The surface covered by the binder lay across the strands and adjoining loops of the Ig-like V-type domain of zebrafish (Danio rerio) Nectin 1b, where exposed nonpolar side chains sat among polar ones. The binder was a 117-residue nanobody, numbered here sequentially rather than by an antibody scheme.

Target sequence: GDTVELKCLFINGKPPVKISQVTWQKLINGTKQNVAIANPALGVSVLTPFKDRVSFKHPAVRQRTPSSLEDTTIVFSSLRLSDEAAYICEYTTFPAGNRENMVNLT

Starting nanobody: QLQLVESGGGLVQAGGSMRLSCAASGSIITYGGGWHRQAPGKQRELVAAIDGDDTYYDDSVKGRFTISRDNTKNTVYLQMNSLKVEDTAVYYCARWVYTLRGSYRYWGQGTQVTVSS

The two are predicted to dock like this:
């Protein structure tokens, strides 16, 4: 039943880039499983089996504001041993490029 | 499933013009698109991209190339004017499809553009 935060902060440079989508993924035996997605044009989604246990920390992520994707930290509630894994926060940016941060949950 | 139909390309004299098209089939909600090119012995490089109202051009093509889109036809266009021999390359259409289940990137098969002096 514990809670934990997995932090994902995007530090923009000059000139700033546009964040088109943020995708949280769990790494399982070399395969990526999508956990949560935030997109200013489409909204947010938390995928099964995480839907009842994972949320974005900041409600602004759902508000579709220009800066809403700079902090897409997620919160796990009701932790399980099976949640222990590497997680990836992938930023899809424009014009082209992706950035990734990896966070271990132990 | 997204399928891409590329058209245009071929042989053109320096100073000439050519338009590349990249049509996507299927039902999609949101996408970005662009072209990369790869000349022999070189790495694939981004030439132009469009996503929403934002556009990008490599410095080597600014003022000569124009990227545009027609959302009713789900098609992205690259208008290439004032072509130079160094524009000779295989041009690959790239499309990004965004969904609340994931994002996907699709590549076309490539279109040869040859600019002769």
């Amino acid at each position: 039943g514990d809670t934990v935060e997995l932090k994902c902060l995007f530090i923009n440079g000059k000139p700033p880039v546009k964040i088109s989508q943020v995708t949280w993924q769990k790494l399982i035996n070399g395969t990526k499983q999508n956990v949560a997605i935030a997109n200013p044009a489409l909204g947010v989604s938390v995928l099964t089996p995480f839907k009842d246990r994972v949320s974005f920390k900041h409600p602004a992520v759902r508000q579709r504001t220009p800066s809403s994707l700079e902090d897409t930290t997620i919160v796990f509630s009701s932790l399980r041993l099976s949640d222990e894994a590497a997680y990836i926060c992938e930023y899809t940016t424009f014009p082209a490029g992706n950035r990734e941060n990896m966070v271990n949950l132990t | 499933q997204l399928q891409l139909v590329e058209s245009g390309g071929g042989l053109v004299q320096a100073g000439g013009s050519m338009r590349l098209s990249c049509a996507a089939s299927g039902s999609i909600i949101t996408y970005g698109g662009g072209w990369h090119r790869q000349a022999p012995g070189k790495q694939r490089e981004l030439v132009a991209a469009i996503d929403g109202d934002d556009t990008y051009y490599d410095d080597s093509v600014k003022g000569r190339f124009t990227i545009s889109r027609d959302n009713t036809k789900n098609t992205v266009y690259l208008q290439m004017n004032s072509l130079k021999v160094e524009d000779t390359a295989v041009y690959y259409c790239a499309r990004w499809v965004y969904t609340l289940r994931g994002s996907y990137r699709y590549w076309g098969q490539g279109t040869q553009v040859t600019v002769s002096s």

Initially, CDR2 and framework residue L46 faced target K18, S20, F94 and P95, while CDR3 reached from target S20 and Q21 to N34, L42, V44 and S45. Structures and outcomes alike were computed rather than measured, each effect coming from a comparison of predicted interfaces. Every design was made from the current lead, the best sequence up to that point.

## Design 1: Positions 56 and 100

Y56→V replaced a CDR2 ring lying against target F94 and P95, and L100→N replaced a CDR3 leucine contacting target L42, V44 and S45. When assessed, the binder was predicted to underperform the starting design. No reliable pose emerged, but both swaps plausibly removed useful nonpolar surface.

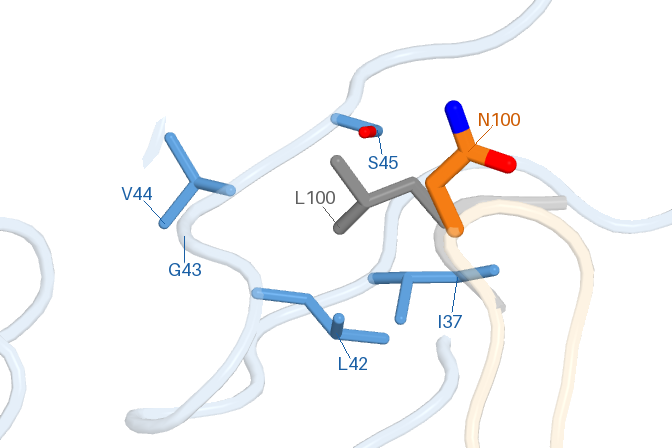
L100→N beside target L42, V44 and S45, with the old side chain gray, the new one orange and target residues blue. Dashes in these pictures mark polar contacts in a single prediction; a bond that most other predictions lack is treated as absent in the text.

## Design 2: Positions 54 and 102

D54→P removed a CDR2 aspartate that paired with target K18 and touched F94, while G102→A altered a CDR3 glycine grazing target Q21, N34 and I37. Set against the current lead, this variant was a weaker predicted binder. Its placement was uncertain, although either swap could have restricted the loop backbones.

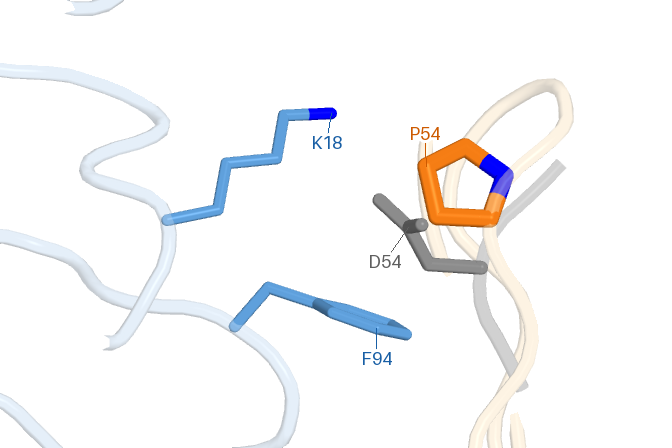
D54→P with target K18 and F94.

## Design 3: Position 51

D51→E lengthened a CDR2 side chain that hydrogen-bonded to target S20 and rested on F94. With this swap introduced, predicted affinity rose sharply, and the design became the current lead. Glutamate kept both contacts and added a salt bridge to target K18, probably because its extra methylene brought the carboxylate within reach.

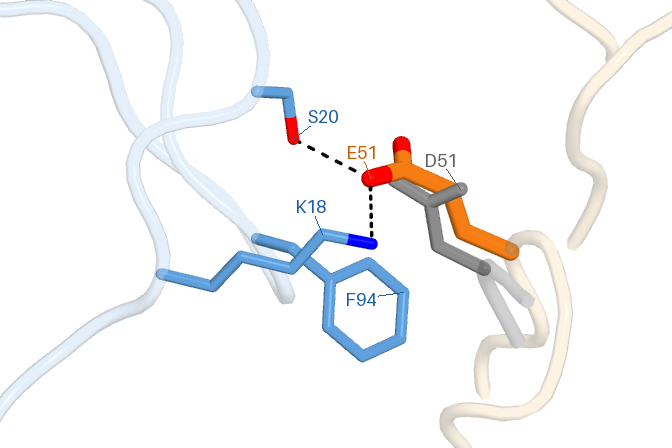
D51→E with target K18, S20 and F94.

## Design 4: Positions 54 and 96

D54→S removed a charge paired with target K18, and W96→K replaced a CDR3 tryptophan lying on target F94. Together they gave the target a looser predicted partner. S54 hydrogen-bonded to target K18, and K96 to the backbone of target T93. These bonds may not have repaid the lost salt bridge and aromatic contact.

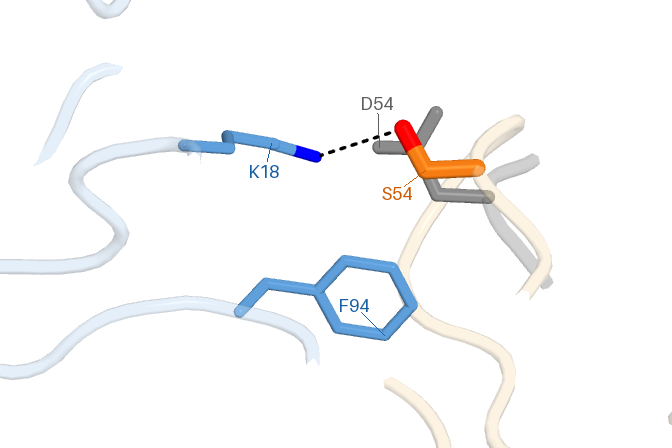
D54→S with target K18 and F94.

## Design 5: Positions 98 and 102

In CDR3, Y98→Q replaced a ring spanning target S20, Q21 and T92, while G102→H enlarged the glycine near target Q21, N34 and I37. The variant was predicted to bind far less strongly than the current lead. Q98 retained target Q21 and hydrogen-bonded to N39 but lost S20 and T92; H102 made only glancing contact. Loss of the broad ring was a likely cause, though not isolated.

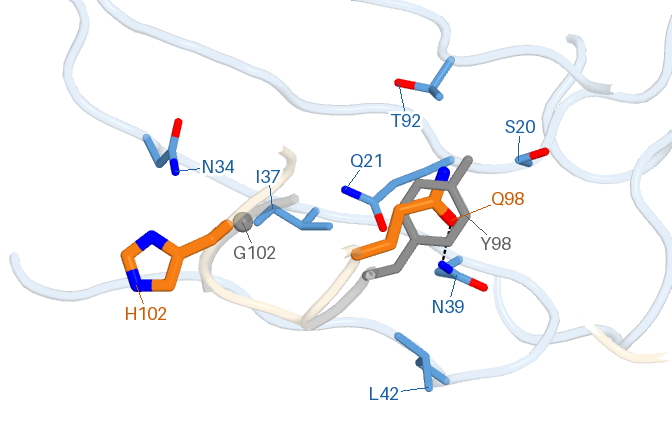
Y98→Q and G102→H with target S20, Q21, I37, N39 and T92.

## Design 6: Positions 32 and 96

G32→S changed a CDR1 glycine without lasting target contact, and W96→K again removed the tryptophan on target F94. This binder was predicted to outperform the current lead, and both swaps were kept. S32 brushed target F94, and K96 bonded to the backbone of target T93. Since design 4 shared K96, the different outcome pointed to adding S32, retaining D54, or both.

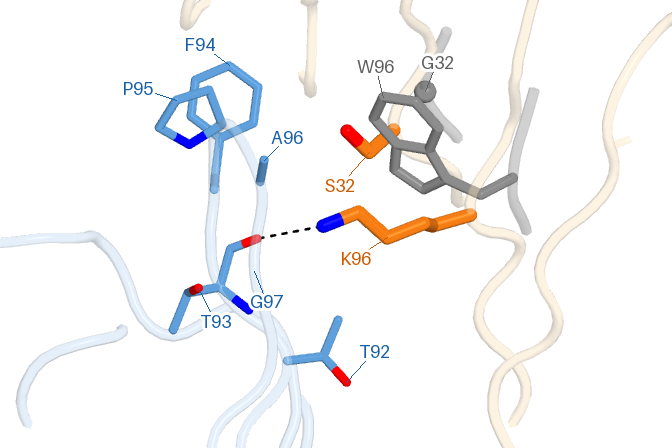
W96→K and G32→S with target T92, T93, F94 and P95.

## Design 7: Positions 28 and 54

I28→V shortened a CDR1 residue with no persistent target contact, and D54→S again removed a salt bridge to target K18. The variant was predicted to be an equivalent binder to the current lead, which stayed in place. V28 remained uninvolved and S54 touched only target F94, suggesting that this charge was dispensable with E51 present.

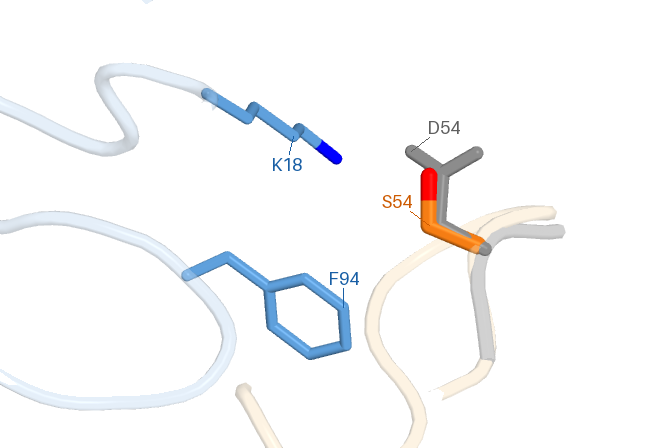
D54→S beside target K18 and F94.

## Design 8: Positions 29, 54, 102 and 105

I29→Y in CDR1 and R105→D in CDR3 changed residues that made no steady contact. They accompanied D54→S, at target K18 and F94, and G102→S, near target Q21, N34 and I37. With these introduced, predicted affinity rose, and all four entered the current lead.

S54 hydrogen-bonded to target K18 and stayed against F94, S102 remained peripheral, and Y29 and D105 did not engage the target. Binder K96 lost its bond to target T93. The contacts did not explain the gain.

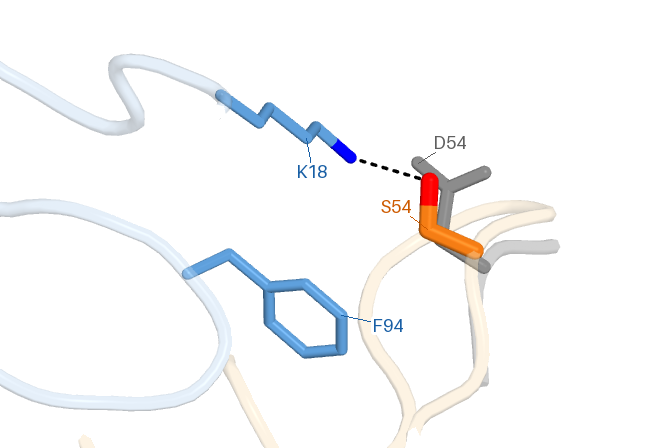
D54→S shown against target K18 and F94.

## Design 9: Positions 30, 96, 99 and 100

T30→Q in CDR1 and K96→N changed residues resting on target L42 and T92, respectively. T99→W enlarged a residue skimming target Q21, I37 and L42, and L100→T replaced the leucine on target L42, V44 and S45. The target was predicted to find this a much looser partner.

The pose shifted. W99 lay on target I37 and L42, and binder Y98 gained a backbone bond to target Q21. However, Q30 only grazed target A41, N96 and T100 disengaged, and binder R101 lost its backbone bond to target N34. The new contacts apparently could not offset these losses.

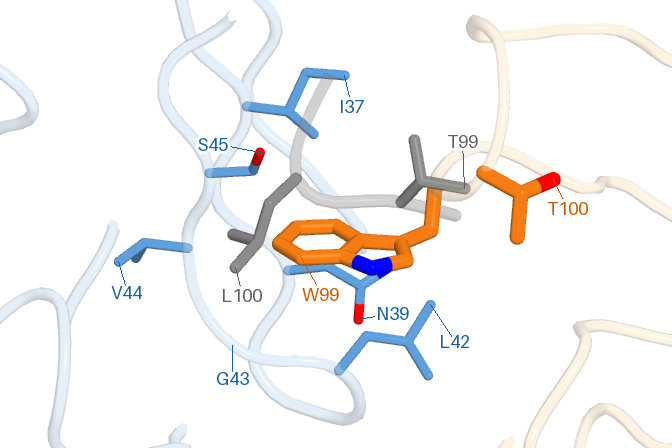
L100→T and T99→W with target I37, L42, V44 and S45, the old binder laid onto the new pose.

## Design 10: Positions 50, 55, 100 and 101

I50→Y and T55→M enlarged CDR2 residues at the edge of target F94. L100→M replaced the leucine on target L42, V44 and S45, and R101→K the arginine with a backbone bond to target N34. Modelled binding was far weaker than for the current lead.

All four positions kept their contacts, and K101 added target L47. In CDR1, Y31 gained target A41 while T30 lost target L42. Such modest changes left the large decline unexplained.

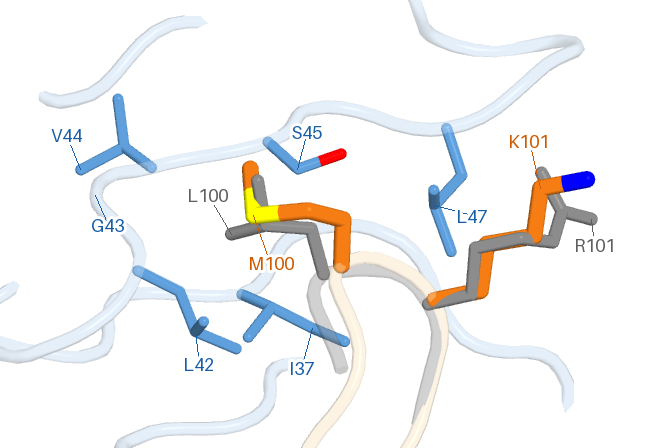
L100→M and R101→K with target L42, V44, S45 and L47.

## Design 11: Positions 100 and 102

L100→F put a ring in place of the leucine on target L42, V44 and S45, while S102→G removed the serine near target Q21, N34 and I37. On assessment, the binder was predicted to underperform the current lead. F100 lost target V44 and the backbone bond to S45, whereas G102 kept the same faint contacts. The flat ring may have fitted less well, although losing the serine could also have mattered.

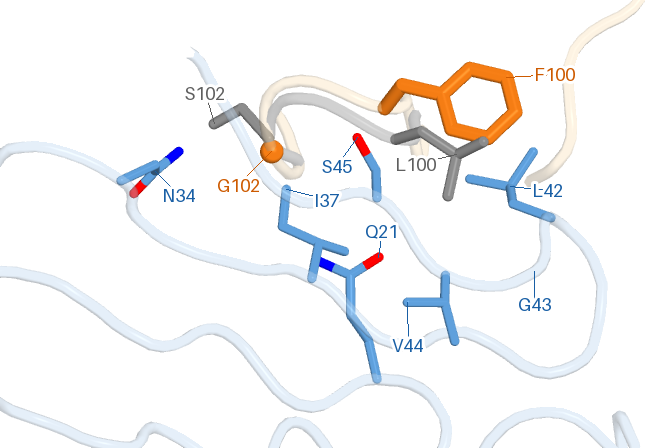
L100→F and S102→G with target Q21, N34, I37, L42, V44 and S45.

## Design 12: Positions 30, 54, 98 and 99

T30→I altered a contact with target L42, and S54→T those with target K18 and F94. Y98→R replaced the ring on target S20, Q21 and T92, and T99→V its lightly engaged neighbor. Set against the current lead, the variant was a far weaker predicted binder. It had no dependable pose, so a poor match between charged arginine and the tyrosine's site was only one possible reason.

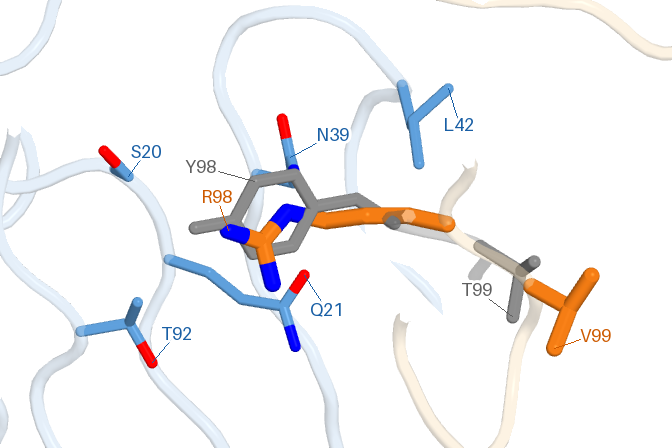
Y98→R and T99→V with target S20, Q21, L42 and T92.

## Design 13: Positions 50, 55, 98 and 101

I50→V and T55→N changed residues bordering target F94, Y98→V removed the ring on target S20, Q21 and T92, and R101→S changed the residue bonded to target N34. With these introduced, predicted affinity fell steeply. The binder could not be placed with confidence, but valine was plausibly too small to cover the tyrosine's site.

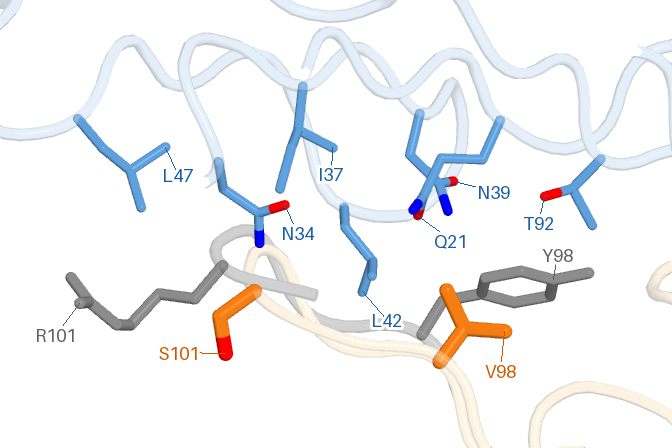
Y98→V and R101→S with target Q21, N34, L47 and T92.

## Design 14: Positions 32 and 56

S32→M extended a residue just reaching target F94 and P95, and Y56→F removed the hydroxyl from a ring lying on the same pair. The target was predicted to find this an essentially unchanged partner, and neither swap was kept. M32 and F56 both lay against that pair, suggesting that the hydroxyl and the extra methionine contact mattered little, unless their effects cancelled.

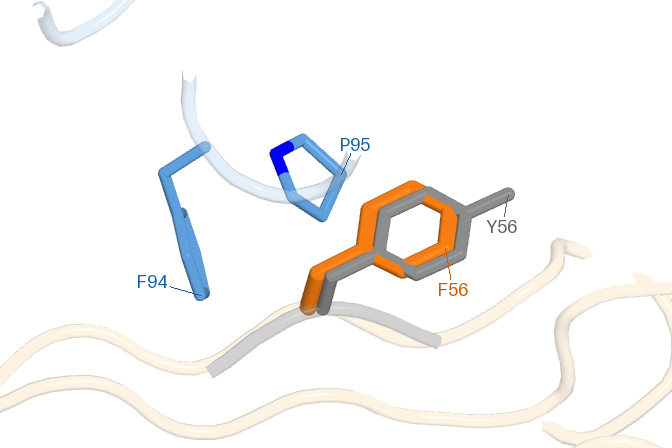
Y56→F with target F94 and P95.

## Design 15: Positions 32, 51, 52 and 102

E51→D shortened the glutamate engaging target K18, S20 and F94. S32→G and S102→G removed lightly contacting serines, and G52→S changed a CDR2 residue without stable contact. The variant was computed to bind far less strongly than the current lead.

D51 kept the salt bridge to target K18 but lost the backbone bond to it and the hydrogen bond to S20. Binder D53 also paired with target K18 and A49 reached target P95, while G32 disengaged and T30 lost target L42. Read alongside design 3, this suggested that glutamate's reach mattered beyond its charge.

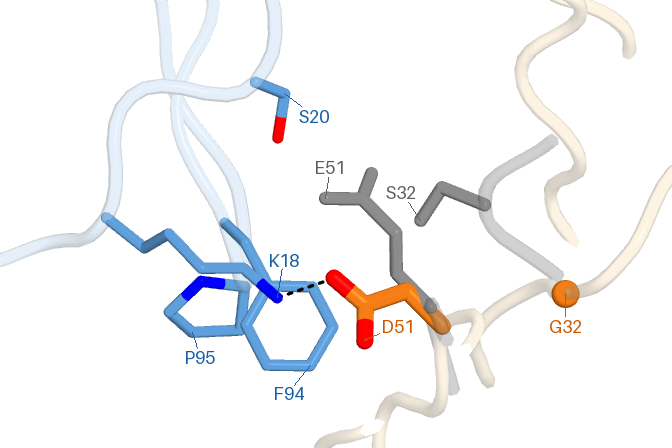
E51→D and S32→G with target K18, S20, F94 and P95.

## Design 16: Positions 51, 98, 100 and 102

E51→S removed the carboxylate at target K18 and S20, Y98→T the ring on target S20, Q21 and T92, and L100→Q the leucine on target L42, V44 and S45. S102→Y enlarged a peripheral residue. The binder was predicted to underperform the current lead by a wide margin. No trustworthy pose emerged, perhaps because several central contacts were disturbed at once.

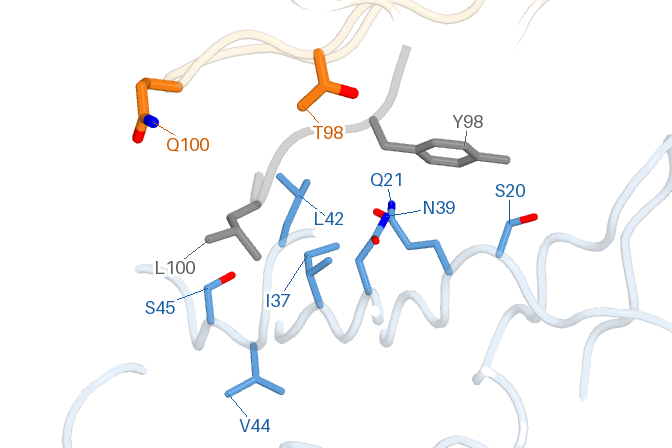
L100→Q and Y98→T with target S20, Q21, L42, V44 and S45, the variant laid onto the earlier design's pose.

## What the predictions favored

Design 8 was the best overall, with a confidently modelled interface and far better predicted binding than the start. It carried I29→Y, G32→S, D51→E, D54→S, W96→K, G102→S and R105→D.

Final nanobody: QLQLVESGGGLVQAGGSMRLSCAASGSIYTYSGGWHRQAPGKQRELVAAIEGDSTYYDDSVKGRFTISRDNTKNTVYLQMNSLKVEDTAVYYCARKVYTLRSSYDYWGQGTQVTVSS

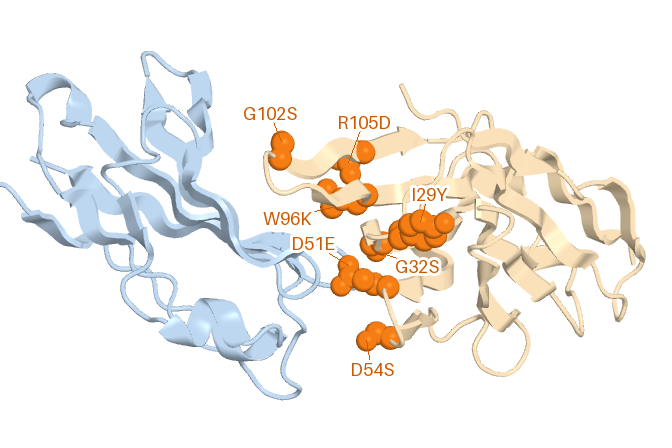
The final complex, with the target pale blue, the binder pale orange and side chains differing from the start as orange spheres.

The predictions most clearly favored glutamate at binder position 51, long enough to engage both target K18 and S20; it was the only swap tested alone. They also favored tyrosine at 98, across target S20, Q21 and T92, and leucine at 100, against target L42, V44 and S45. Every design replacing either fared worse, even with methionine at 100, although other swaps were always present.

Target F94 and P95 were covered by binder L46, A49 and an aromatic ring at 56, where phenylalanine appeared to serve as well as tyrosine. Serine sufficed at 54 in the final setting, while binder T30, K96 and R101 supplied contacts to target L42, T92 and N34, respectively. The predictions argued against shortening E51, removing the rings at 56 or 98, reshaping L100 and, more tentatively, placing proline at 54.